The target is a pseudouridine synthase.

Target sequence: MPKLILLNKPFDVLCQFTDGEGRATLADFVDQKGYYPAGRLDRDSEGLVVLTDHGPLQAVIADPKHKLPKTYLVQVEGEVTDEALAQLQQGVILNDGPTLPGDARRIDEPAWLWARDPPVRFRQAIPTSWLELTIREGRNRQVRRMTAATGFPTLRLIRWAVGPWTLEGLDPGAWRFAEAEGMVTGFTKPQRHPHPTHGRPRSSNPRSRSR

Starting binder, a nanobody: EVQLLESGGGLVQAGDSLRLSCAASGRTFSIDYMGWFRQAPGKEREFVAAIDLRRGSTYYADSVKGRFTISRDNAKNTVYLQMNSLKPEDTAIYYCAAGHSTGIVEYSNRDYYYYWGQGTQVTVSS

The two are predicted to dock like this:
């Protein structure tokens, strides 16, 4: 019923449709009227932006109280240590309070990874490494603040997944339609007793709508 | 880990000058830019000035342009804020901050700074 757009947002694109300073925006990539971001991505981040034309669905996806998991692939400065990964998993103390527990693991650079323009800066004496981080919150620049606090600042940040939706098969700047799966608790489907059930999300009644 | 230590604050008269210093220690090679922010009582922390440590470019809030100058001493890993023609409205705690570049920096946006000093008080009496 409600449709989603999955966009692979390039680096240096504002996660909005307008800008008074002529910078690149989502309008340069998505020509679908009536869609807006369900959760934002930093200008200097890459990867998955979910857009919707359905306000209740936007609230479910974007509202941090629904704790929808987001998975990031992170290139950090230095060789990330087991101690840093443990800190990321357990929670990191930030200026606005400790982060929730999450998943973090060391990975190799993804073989499918597209080049970034401009390239990540090179420092001859300092190696880089990659990690996968899954969090269930979205504070301002949170992944960047988390890795910096462990001593391994973020150089490149890619949001691979938001809930059930991923970047698989989606080139930078490309987009596709997707269904509102992952809302299986009746959000998009009427119940015989009209009580939508939400395991993680806050209460919102799913409604059948054509686009 | 990066640590930042401010110094040079104090009580001065309107029209006076003051020079703040910020010494960086620890993994200073990871720092790409440094800046100064200030917080007056009852107000939000606001941007004052920043310097990009690689290019040497400088950035200023409109309220301090022409009066304040940010500079650096790479040999000492130290950044300075020269504050001339001070006014009572410049009274605040001044914080040094530092960040890492991913290729884009919003120098006036405090969310782009990941390390912060404890601050130094500047008081300008009339």
């Amino acid at each position: 019923m409600p449709k989603l757009i999955l966009l692979n947002k390039p680096f240096d694109v504002l996660c909005q449709f307008t800008d008074g300073e002529g910078r690149a925006t989502l309008a340069d990539f998505v020509d679908q009227k009536g869609y807006y971001p369900a959760g934002r991505l930093d200008r200097d981040s890459e990867g998955l932006v979910v857009l919707t034309d359905h306000g209740p669905l936007q609230a479910v996806i974007a509202d941090p109280k629904h704790k929808l998991p987001k998975t990031y692939l992170v290139q950090v400065e230095g060789e990330v240590t087991d101690e840093a990964l443990a800190q990321l998993q357990q929670g990191v103390i930030l200026n606005d309070g400790p982060t929730l527990p999450g998943d973090a693991r060391r990975i190799d650079e993804p073989a499918w990874l597209w080049a970034r323009d401009p390239p990540v800066r090179f420092r001859q004496a300092i190696p880089t490494s990659w990690l996968e981080l899954t969090i269930r919150e979205g504070r301002n620049r949170q992944v960047r603040r988390m890795t910096a606090a462990t001593g391994f600042p973020t150089l490149r940040l890619i949001r691979w997944a938001v809930g059930p939706w991923t970047l698989e098969g989606l080139d930078p700047g490309a987009w596709r339609f997707a269904e509102a799966e992952g809302m299986v608790t009746g959000f998009t489907k009427p119940q015989r007793h009209p009580h939508p059930t939400h395991g993680r999300p806050r209460s919102s009644n799913p409604r059948s709508r054509s686009r | 880990e990066v640590q930042l230590l401010e110094s040079g604050g104090g009580l001065v008269q309107a029209g006076d000058s003051l020079r703040l210093s910020c010494a960086a220690s620890g993994r200073t090679f990871s720092i790409d830019y440094m800046g100064w922010f200030r917080q007056a009582p009852g107000k939000e922390r606001e941007f004052v000035a920043a310097i990009d440590l690689r290019r040497g470019s400088t950035y200023y809030a409109d309220s301090v342009k022409g009066r304040f100058t940010i500079s650096r001493d790479n040999a000492k890993n130290t950044v300075y804020l020269q504050m001339n023609s001070l006014k009572p409205e410049d009274t605040a705690i001044y914080y040094c901050a530092a960040g890492h570049s991913t290729g884009i920096v919003e120098y006036s946006n405090r969310d782009y700074y990941y390390y912060w000093g404890q601050g130094t008080q500047v008081t300008v009496s009339s």

Every structure and every effect in this talk is computed by a structure prediction model, and no experiment has confirmed any of it. Residues are numbered sequentially along each chain.

## Trial 1: T102S/G103L/Y112S

According to the structural model, T102S/G103L/Y112S strongly decreases binding to the target, so the baseline stays as it is. All three changes sit in CDR3. In the baseline, T102 hydrogen-bonds to the target's D44, makes a backbone hydrogen bond to its R116 and packs against its L155. G103 only grazes the target's F11 and R116, while Y112 hydrogen-bonds to and packs on its R141. With the changes in, the model can't place the binder with confidence, so there are no new contacts to read. One plausible factor is Y112S, which removes a large aromatic ring, but the three changes aren't separated.

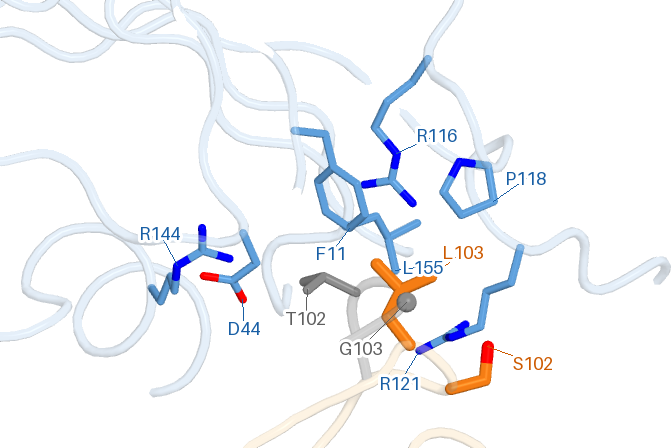
T102S and G103L, laid onto the earlier design's pose, with the old side chains gray, the new ones orange and the target's residues, including F11, D44, R116 and L155, blue. Here and below, any dashes link polar atoms that lie close in one sampled model; the text counts only contacts that most of the models share.

## Trial 2: S30W

On this prediction, S30W would make binding no different, and the baseline is kept. S30 lies in CDR1 and hydrogen-bonds to the target's E77. W30 gives up that bond and packs instead on the target's E77, I126 and P153. Nearby, the binder's H100 also picks up contacts with the target's E77 and R121. So a small polar side chain gives way to a large aromatic one, and the likely reading is that the new packing roughly pays for the lost hydrogen bond.

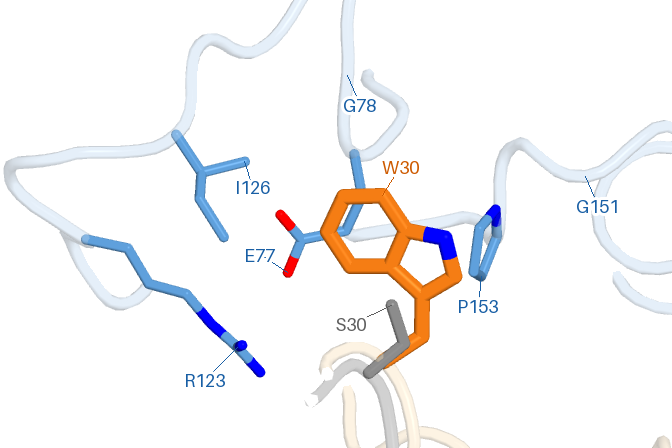
S30W beside the target's E77, R123, I126 and P153.

## Trial 3: F29Y/I104H

Computed F29Y/I104H vs. the baseline: negative for predicted binding, so neither change is carried forward. In CDR1, Y29 keeps what F29 has, a backbone hydrogen bond to the target's R123 and packing on its I126. In CDR3, I104 packs on the target's F11, D12, R43 and D44, and H104 keeps only R43 and D44. Histidine is more polar than isoleucine, which probably suits the neighborhood of F11 less well. The contacts point towards position 104, though the pair is never split.

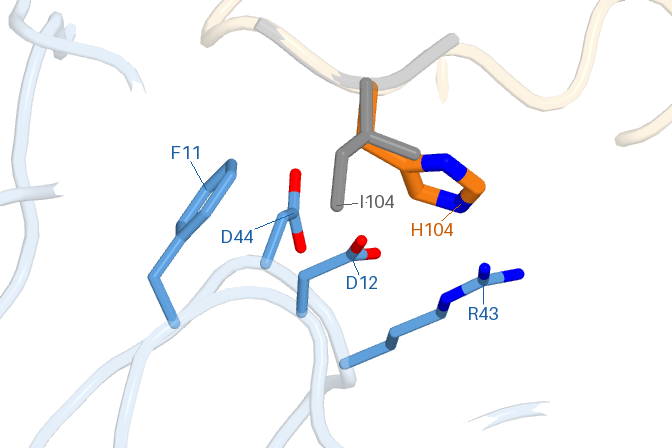
I104H beside the target's F11, D12, R43 and D44.

## Trial 4: H100V

Once the H100V variant is considered, binding of the binder to the target is expected to increase relative to the baseline. V100 therefore joins the baseline. This CDR3 residue packs on the target's P153 both before and after, and the binder's S30 gains a backbone hydrogen bond to the target's R121. Valine is smaller and nonpolar, which may suit a proline surface better than a polar histidine ring. This is a single change, so the predicted gain belongs to it.

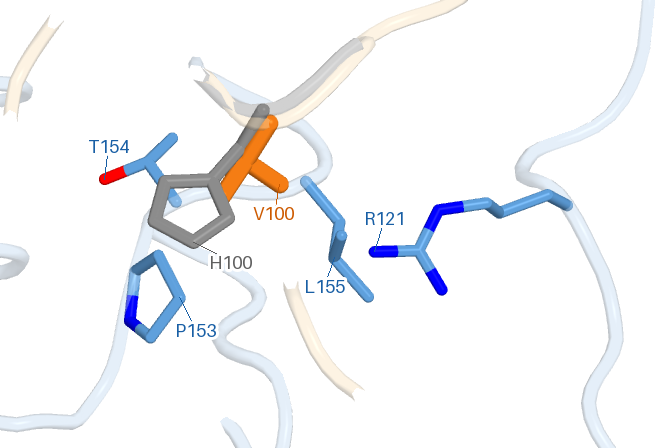
H100V beside the target's R121, P153, T154 and L155.

## Trial 5: S101K/I104R

Affinity for the target after S101K/I104R: predicted to be greatly reduced. The baseline stands. S101 sits in CDR3 and lightly brushes the target's R121 and L155, while I104 has its packing on F11, D12, R43 and D44 of the target. The model loses its confident placement of the binder, so the new side chains can't be assigned contacts. Still, both changes add positive charge, one near the target's R121 and the other near its R43, and repulsion is a reasonable suspect.

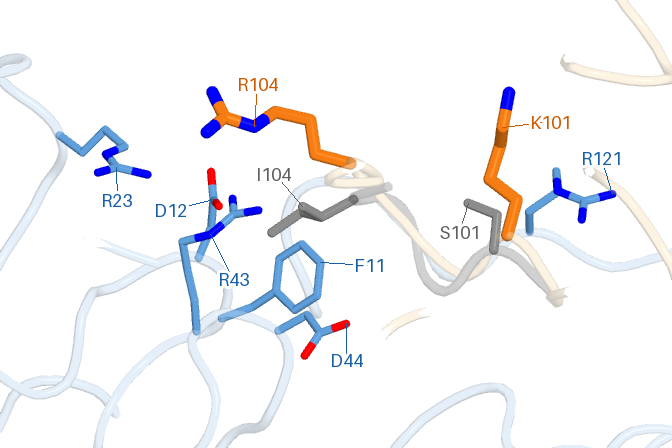
S101K and I104R with the target's F11, D12, R43, D44 and R121 among the residues drawn.

## Trial 6: T102Y

In this model, T102Y appears to leave the binder much worse at binding the target, and T102 stays in the baseline. Y102 keeps the backbone hydrogen bond to the target's R116 and the packing on its L155. It loses the hydrogen bond to the target's D44, yet gains packing on R144 and T154 and a hydrogen bond to the backbone of T154. Counting contacts, then, doesn't explain so large a predicted drop. Tyrosine is much bulkier than threonine, and that bulk may simply be a poor fit here.

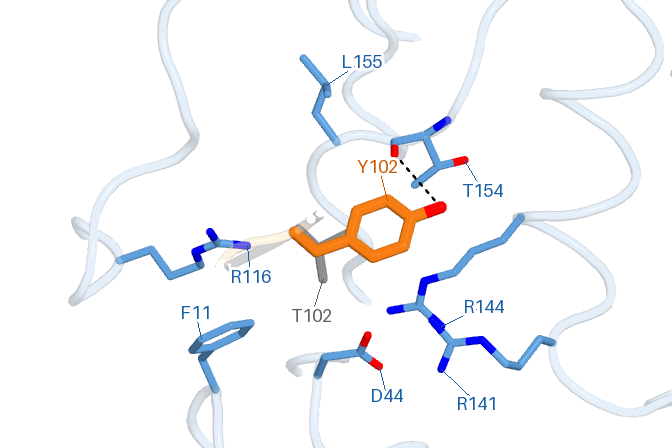
T102Y beside the target's D44, R116, R144, T154 and L155.

## Trial 7: S101D/V105I

According to the structural model, S101D/V105I increases binding to the target, and both changes enter the baseline. D101 still has only light contact with the target's R121 and L155, and residue 105 makes no steady contact with the target as either valine or isoleucine. Elsewhere, the binder's Y112 now packs on the target's D44, while T102 stops packing on its L155. A negative charge near the target's R121 is the sort of thing we'd expect to help, but the trial doesn't tell us how the two changes share the effect.

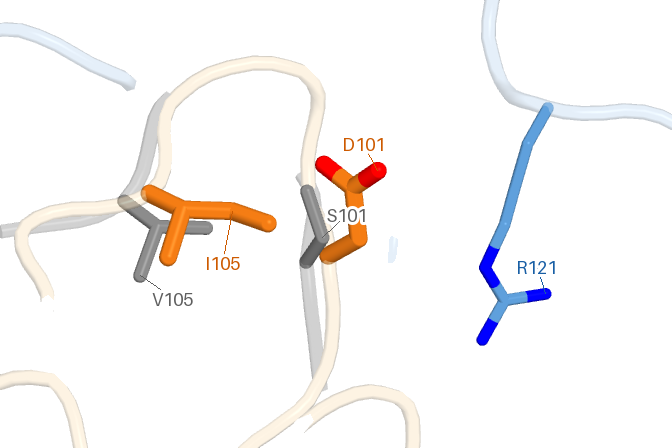
S101D and V105I, with the target's R121 drawn.

## Trial 8: D101T/Y112D

On this prediction, D101T/Y112D would make binding much weaker, so the baseline holds. T101 brushes the same two target residues as D101 but has no charge. Y112 packs on the target's D44 and R141, and D112 replaces that with a salt bridge to R141. The binder's T102 also packs on D44 now. A likely drawback of D112 is that it brings negative charge towards the target's own D44, though losing the acid at 101 may matter as well.

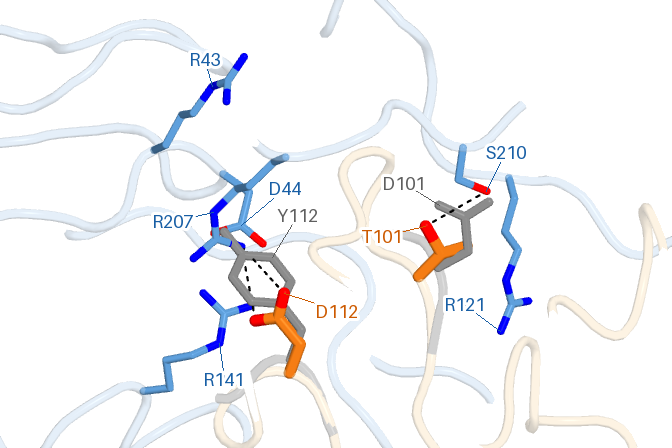
D101T and Y112D with the target's D44, R121 and R141 among the residues drawn.

## Trial 9: Y112F

Computed Y112F vs. the baseline: flat for predicted binding. Y112 remains. The change removes only tyrosine's hydroxyl group. F112 still packs on the target's R141 but no longer on its D44. The aromatic ring is kept, and that may be most of what this position needs from a tyrosine.

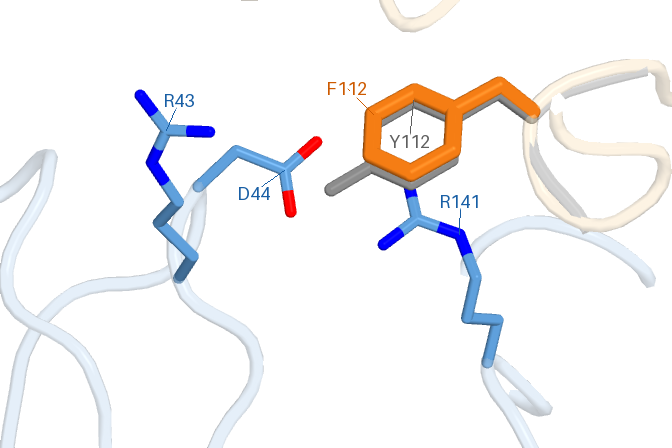
Y112F beside the target's R43, D44 and R141.

## Trial 10: I31F/T102E/Y112R

Once the I31F/T102E/Y112R variant is considered, binding of the binder to the target is expected to increase relative to the baseline, and all three changes are carried forward. In CDR1, I31 merely touches the target's R123, and F31 makes a backbone hydrogen bond to it. In CDR3, E102 swaps T102's hydrogen bond to the target's D44 for salt bridges to R141 and R144, with its own charge uncomfortably close to D44. R112 forms a salt bridge with D44 but sits near the like charge of R141. Opposite charges probably help at both CDR3 positions, but this trial can't divide the credit.

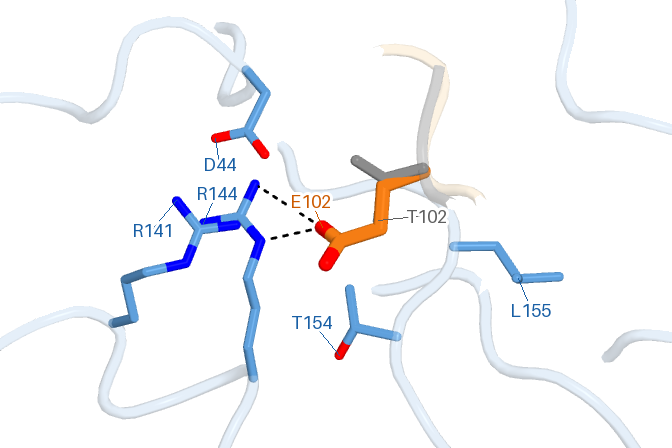
T102E beside the target's D44, R141, R144, T154 and L155.

## Trial 11: R112F

Affinity for the target after R112F: predicted unchanged, so R112 stays in the baseline. F112 loses the salt bridge to the target's D44 and keeps its packing on R141. The binder's E102 loses its salt bridge to R141 but packs on the target's T154 and L155. Phenylalanine also removes the like charge beside R141, which may offset what is lost at D44.

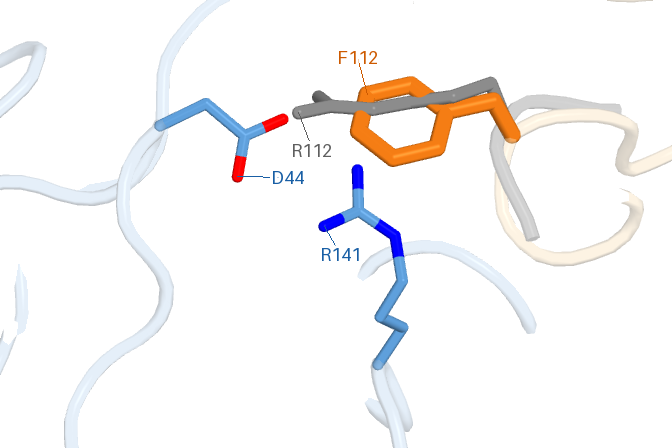
R112F beside the target's D44 and R141.

## Trial 12: E102D/Y114F/Y115W

In this model, E102D/Y114F/Y115W appears to leave the binder much worse at binding the target. None of the three is kept. D102 retains the salt bridges to the target's R141 and R144. F114 loses Y114's hydrogen bond to R141 and its packing on R145, though it still packs on R144 and A148. W115 keeps Y115's contacts, a hydrogen bond to the backbone of the target's A148 and packing on A148 and P153. The missing hydroxyl at 114 is the clearest loss, but the contacts don't settle which change does the damage.

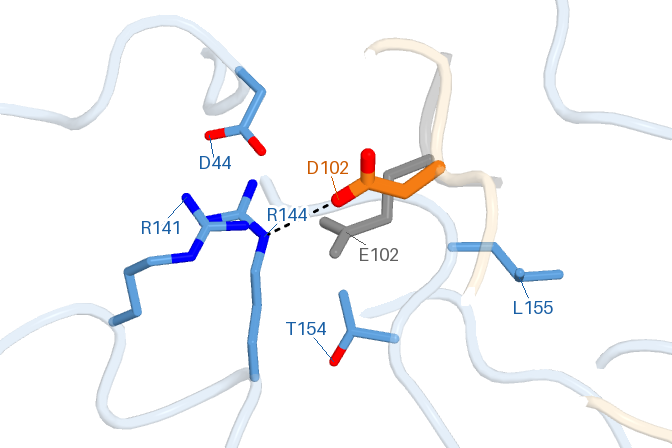
E102D beside the target's D44, R141, R144, T154 and L155.

## Trial 13: F29W/R112K

According to the structural model, F29W/R112K leaves binding to the target unaffected, and the baseline is unchanged. F29 now packs on the target's E77 and P153. W29 packs on I126 instead and makes a backbone hydrogen bond to R123. K112 reproduces R112's contacts, including the salt bridge to the target's D44. Both swaps preserve character, aromatic for aromatic and positive for positive, which probably explains the level result.

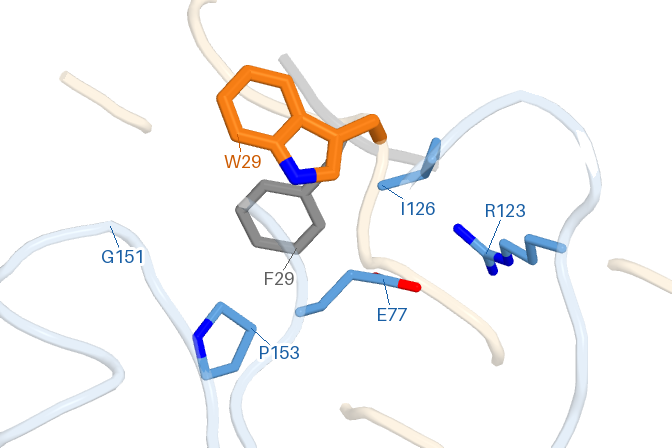
F29W beside the target's E77, R123, I126, G151 and P153.

## Trial 14: D32R/Y114V

On this prediction, D32R/Y114V would make binding much weaker, and the baseline stays put. In CDR1, D32 forms salt bridges with the target's R121 and R123. In CDR3, Y114 hydrogen-bonds to R141 and packs on R144, R145 and A148. The variant has no confidently modelled position on the target. Reversing the charge at 32 would set arginine against two arginines, a likely source of repulsion, while valine at 114 has neither ring nor hydroxyl.

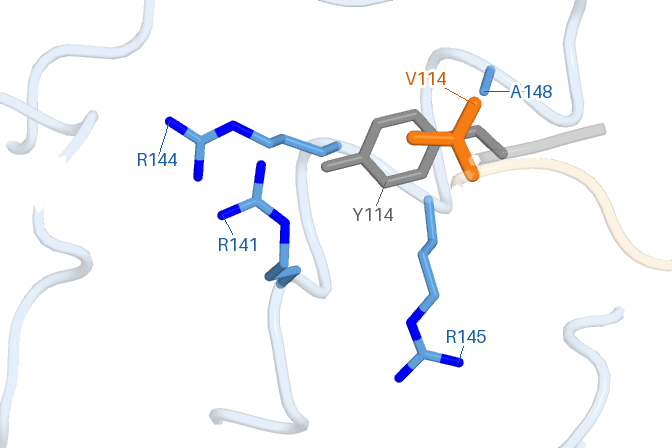
Y114V beside the target's R141, R144, R145 and A148.

## Trial 15: F29L/D32Y/V100N

Computed F29L/D32Y/V100N vs. the baseline: strongly negative for predicted binding, so all three are dropped. L29 has only slight contact with the target's E77 and R123. Y32 exchanges the salt bridges to R121 and R123 for a hydrogen bond to E77. N100 still packs on the target's P153 but loses L155. Losing the negative charge at 32 is probably costly, yet all three positions give something up and the trial can't rank them.

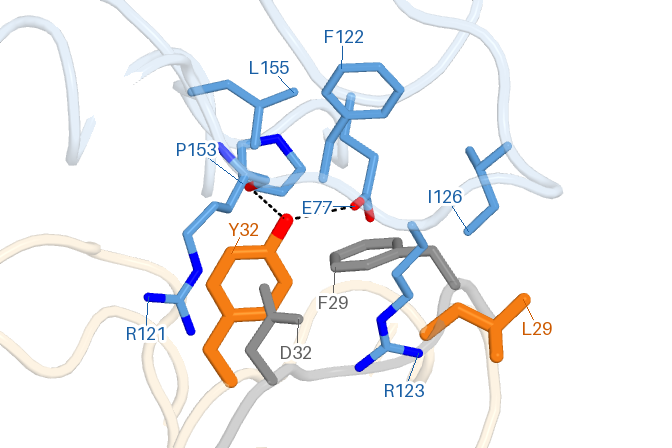
F29L and D32Y with the target's E77, R121, R123 and P153 among the residues drawn.

## Trial 16: E102T/R112Y

Once the E102T/R112Y variant is considered, binding of the binder to the target is expected to stay level with the baseline, which is retained. T102 recovers its hydrogen bond to the target's D44 and gives up the salt bridges to R141 and R144. Y112 packs on D44 and R141 without a salt bridge. This undoes two of the three changes from trial 10 and leaves F31 in place, so F31 may account for much of that earlier predicted gain.

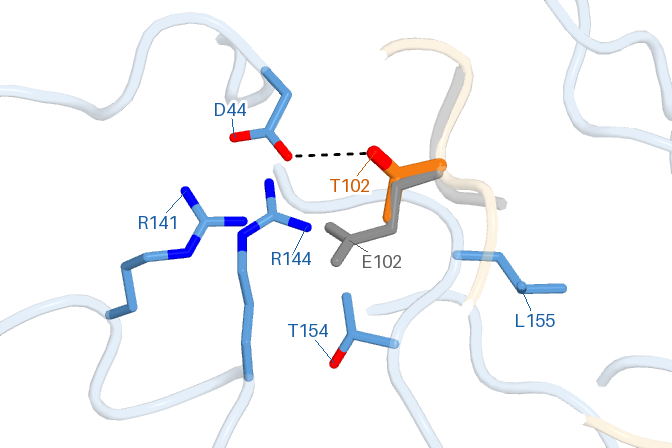
E102T beside the target's D44, R141, R144, T154 and L155.

## Trial 17: R27E/G103I

Affinity for the target after R27E/G103I: predicted to be greatly reduced. R27 and G103 stay. In CDR1, R27 packs on the target's F152, and E27 makes no steady contact. In CDR3, G103 lightly touches F11, R116 and P118, and I103 packs on P118. Meanwhile the neighboring E102 loses its backbone hydrogen bond to the target's R116. A bulky side chain in place of glycine may disturb this stretch of the loop, though R27E could contribute too.

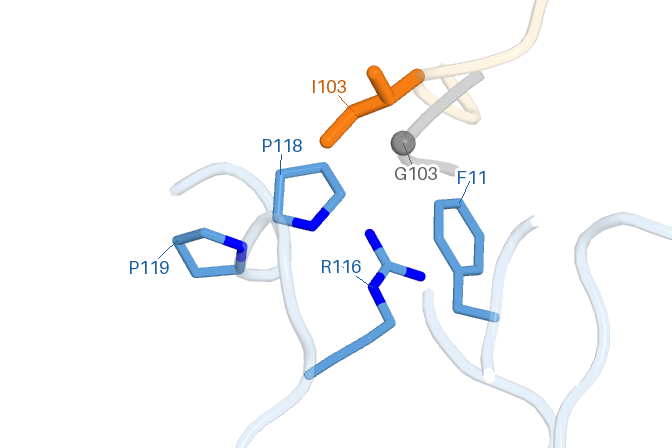
G103I beside the target's F11, R116, P118 and P119.

## Trial 18: R112Y/Y115F

In this model, R112Y/Y115F appears to leave the binder no better or worse at binding the target, so the baseline keeps R112 and Y115. Y112 packs on the target's R141 but loses the salt bridge to D44. F115 loses the hydrogen bond to the backbone of A148 and still packs on A148 and P153. Both replacements are aromatic, and that shared character may be enough to hold the prediction steady.

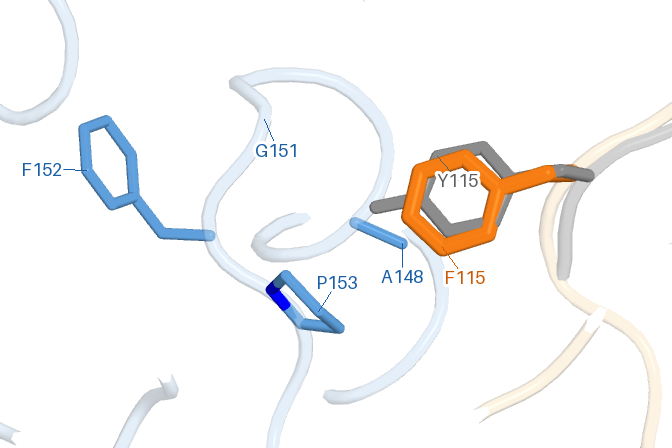
Y115F beside the target's A148, G151, F152 and P153.

## The final design

The best design overall is the baseline set in trial 10. It carries I31F, H100V, S101D, T102E, V105I and Y112R, and its predicted binding is far better than the start's.

Final binder sequence: EVQLLESGGGLVQAGDSLRLSCAASGRTFSFDYMGWFRQAPGKEREFVAAIDLRRGSTYYADSVKGRFTISRDNAKNTVYLQMNSLKPEDTAIYYCAAGVDEGIIEYSNRDRYYYWGQGTQVTVSS

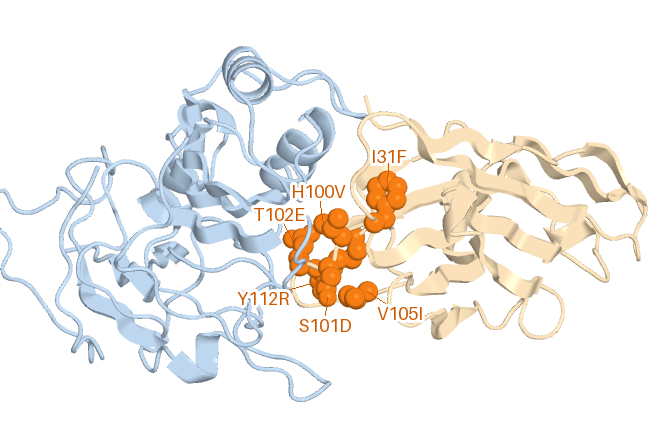
The whole final complex, with the target pale blue, the binder pale orange and the side chains that differ from the start shown as orange spheres.

## What this target wants from a binder

This face of the target is rich in arginine, and the predictions favor meeting it with well-placed negative charge. D32 faces the target's R121 and R123, and both sets that replace it fall sharply, though never with D32 changed alone. At 101, aspartate arrives in a predicted gain shared with V105I, while lysine and threonine appear only in failing sets. E106 and D111 hold contacts with the target's R43 and N140, but no trial tests them.

Nonpolar side chains matter too. Valine at 100 is the clearest case, because H100V is tested alone. Isoleucine at 104 fits near the target's F11, and the sets with histidine or arginine there do worse. Position 29 seems to prefer an aromatic: tryptophan holds level, while leucine appears in a failing set. Phenylalanine at 31 looks helpful, by inference from trial 16.

Some positions are forgiving. Position 112 accepts arginine, lysine, phenylalanine or tyrosine, but aspartate and serine appear only in sets that fail. Position 102 works as threonine or glutamate, and tyrosine alone is strongly unfavorable. Y115 can apparently lose its hydroxyl, and S30 tolerates tryptophan in the starting design.

The predictions advise caution elsewhere. Keep G103, since both sets with a bulky residue there fail, and keep Y114, since both sets that change it fail. Keep R27 as well, on thinner evidence. Above all, avoid placing new positive charge beside the target's arginines unless, as at 112, an acid such as the target's D44 is there to meet it.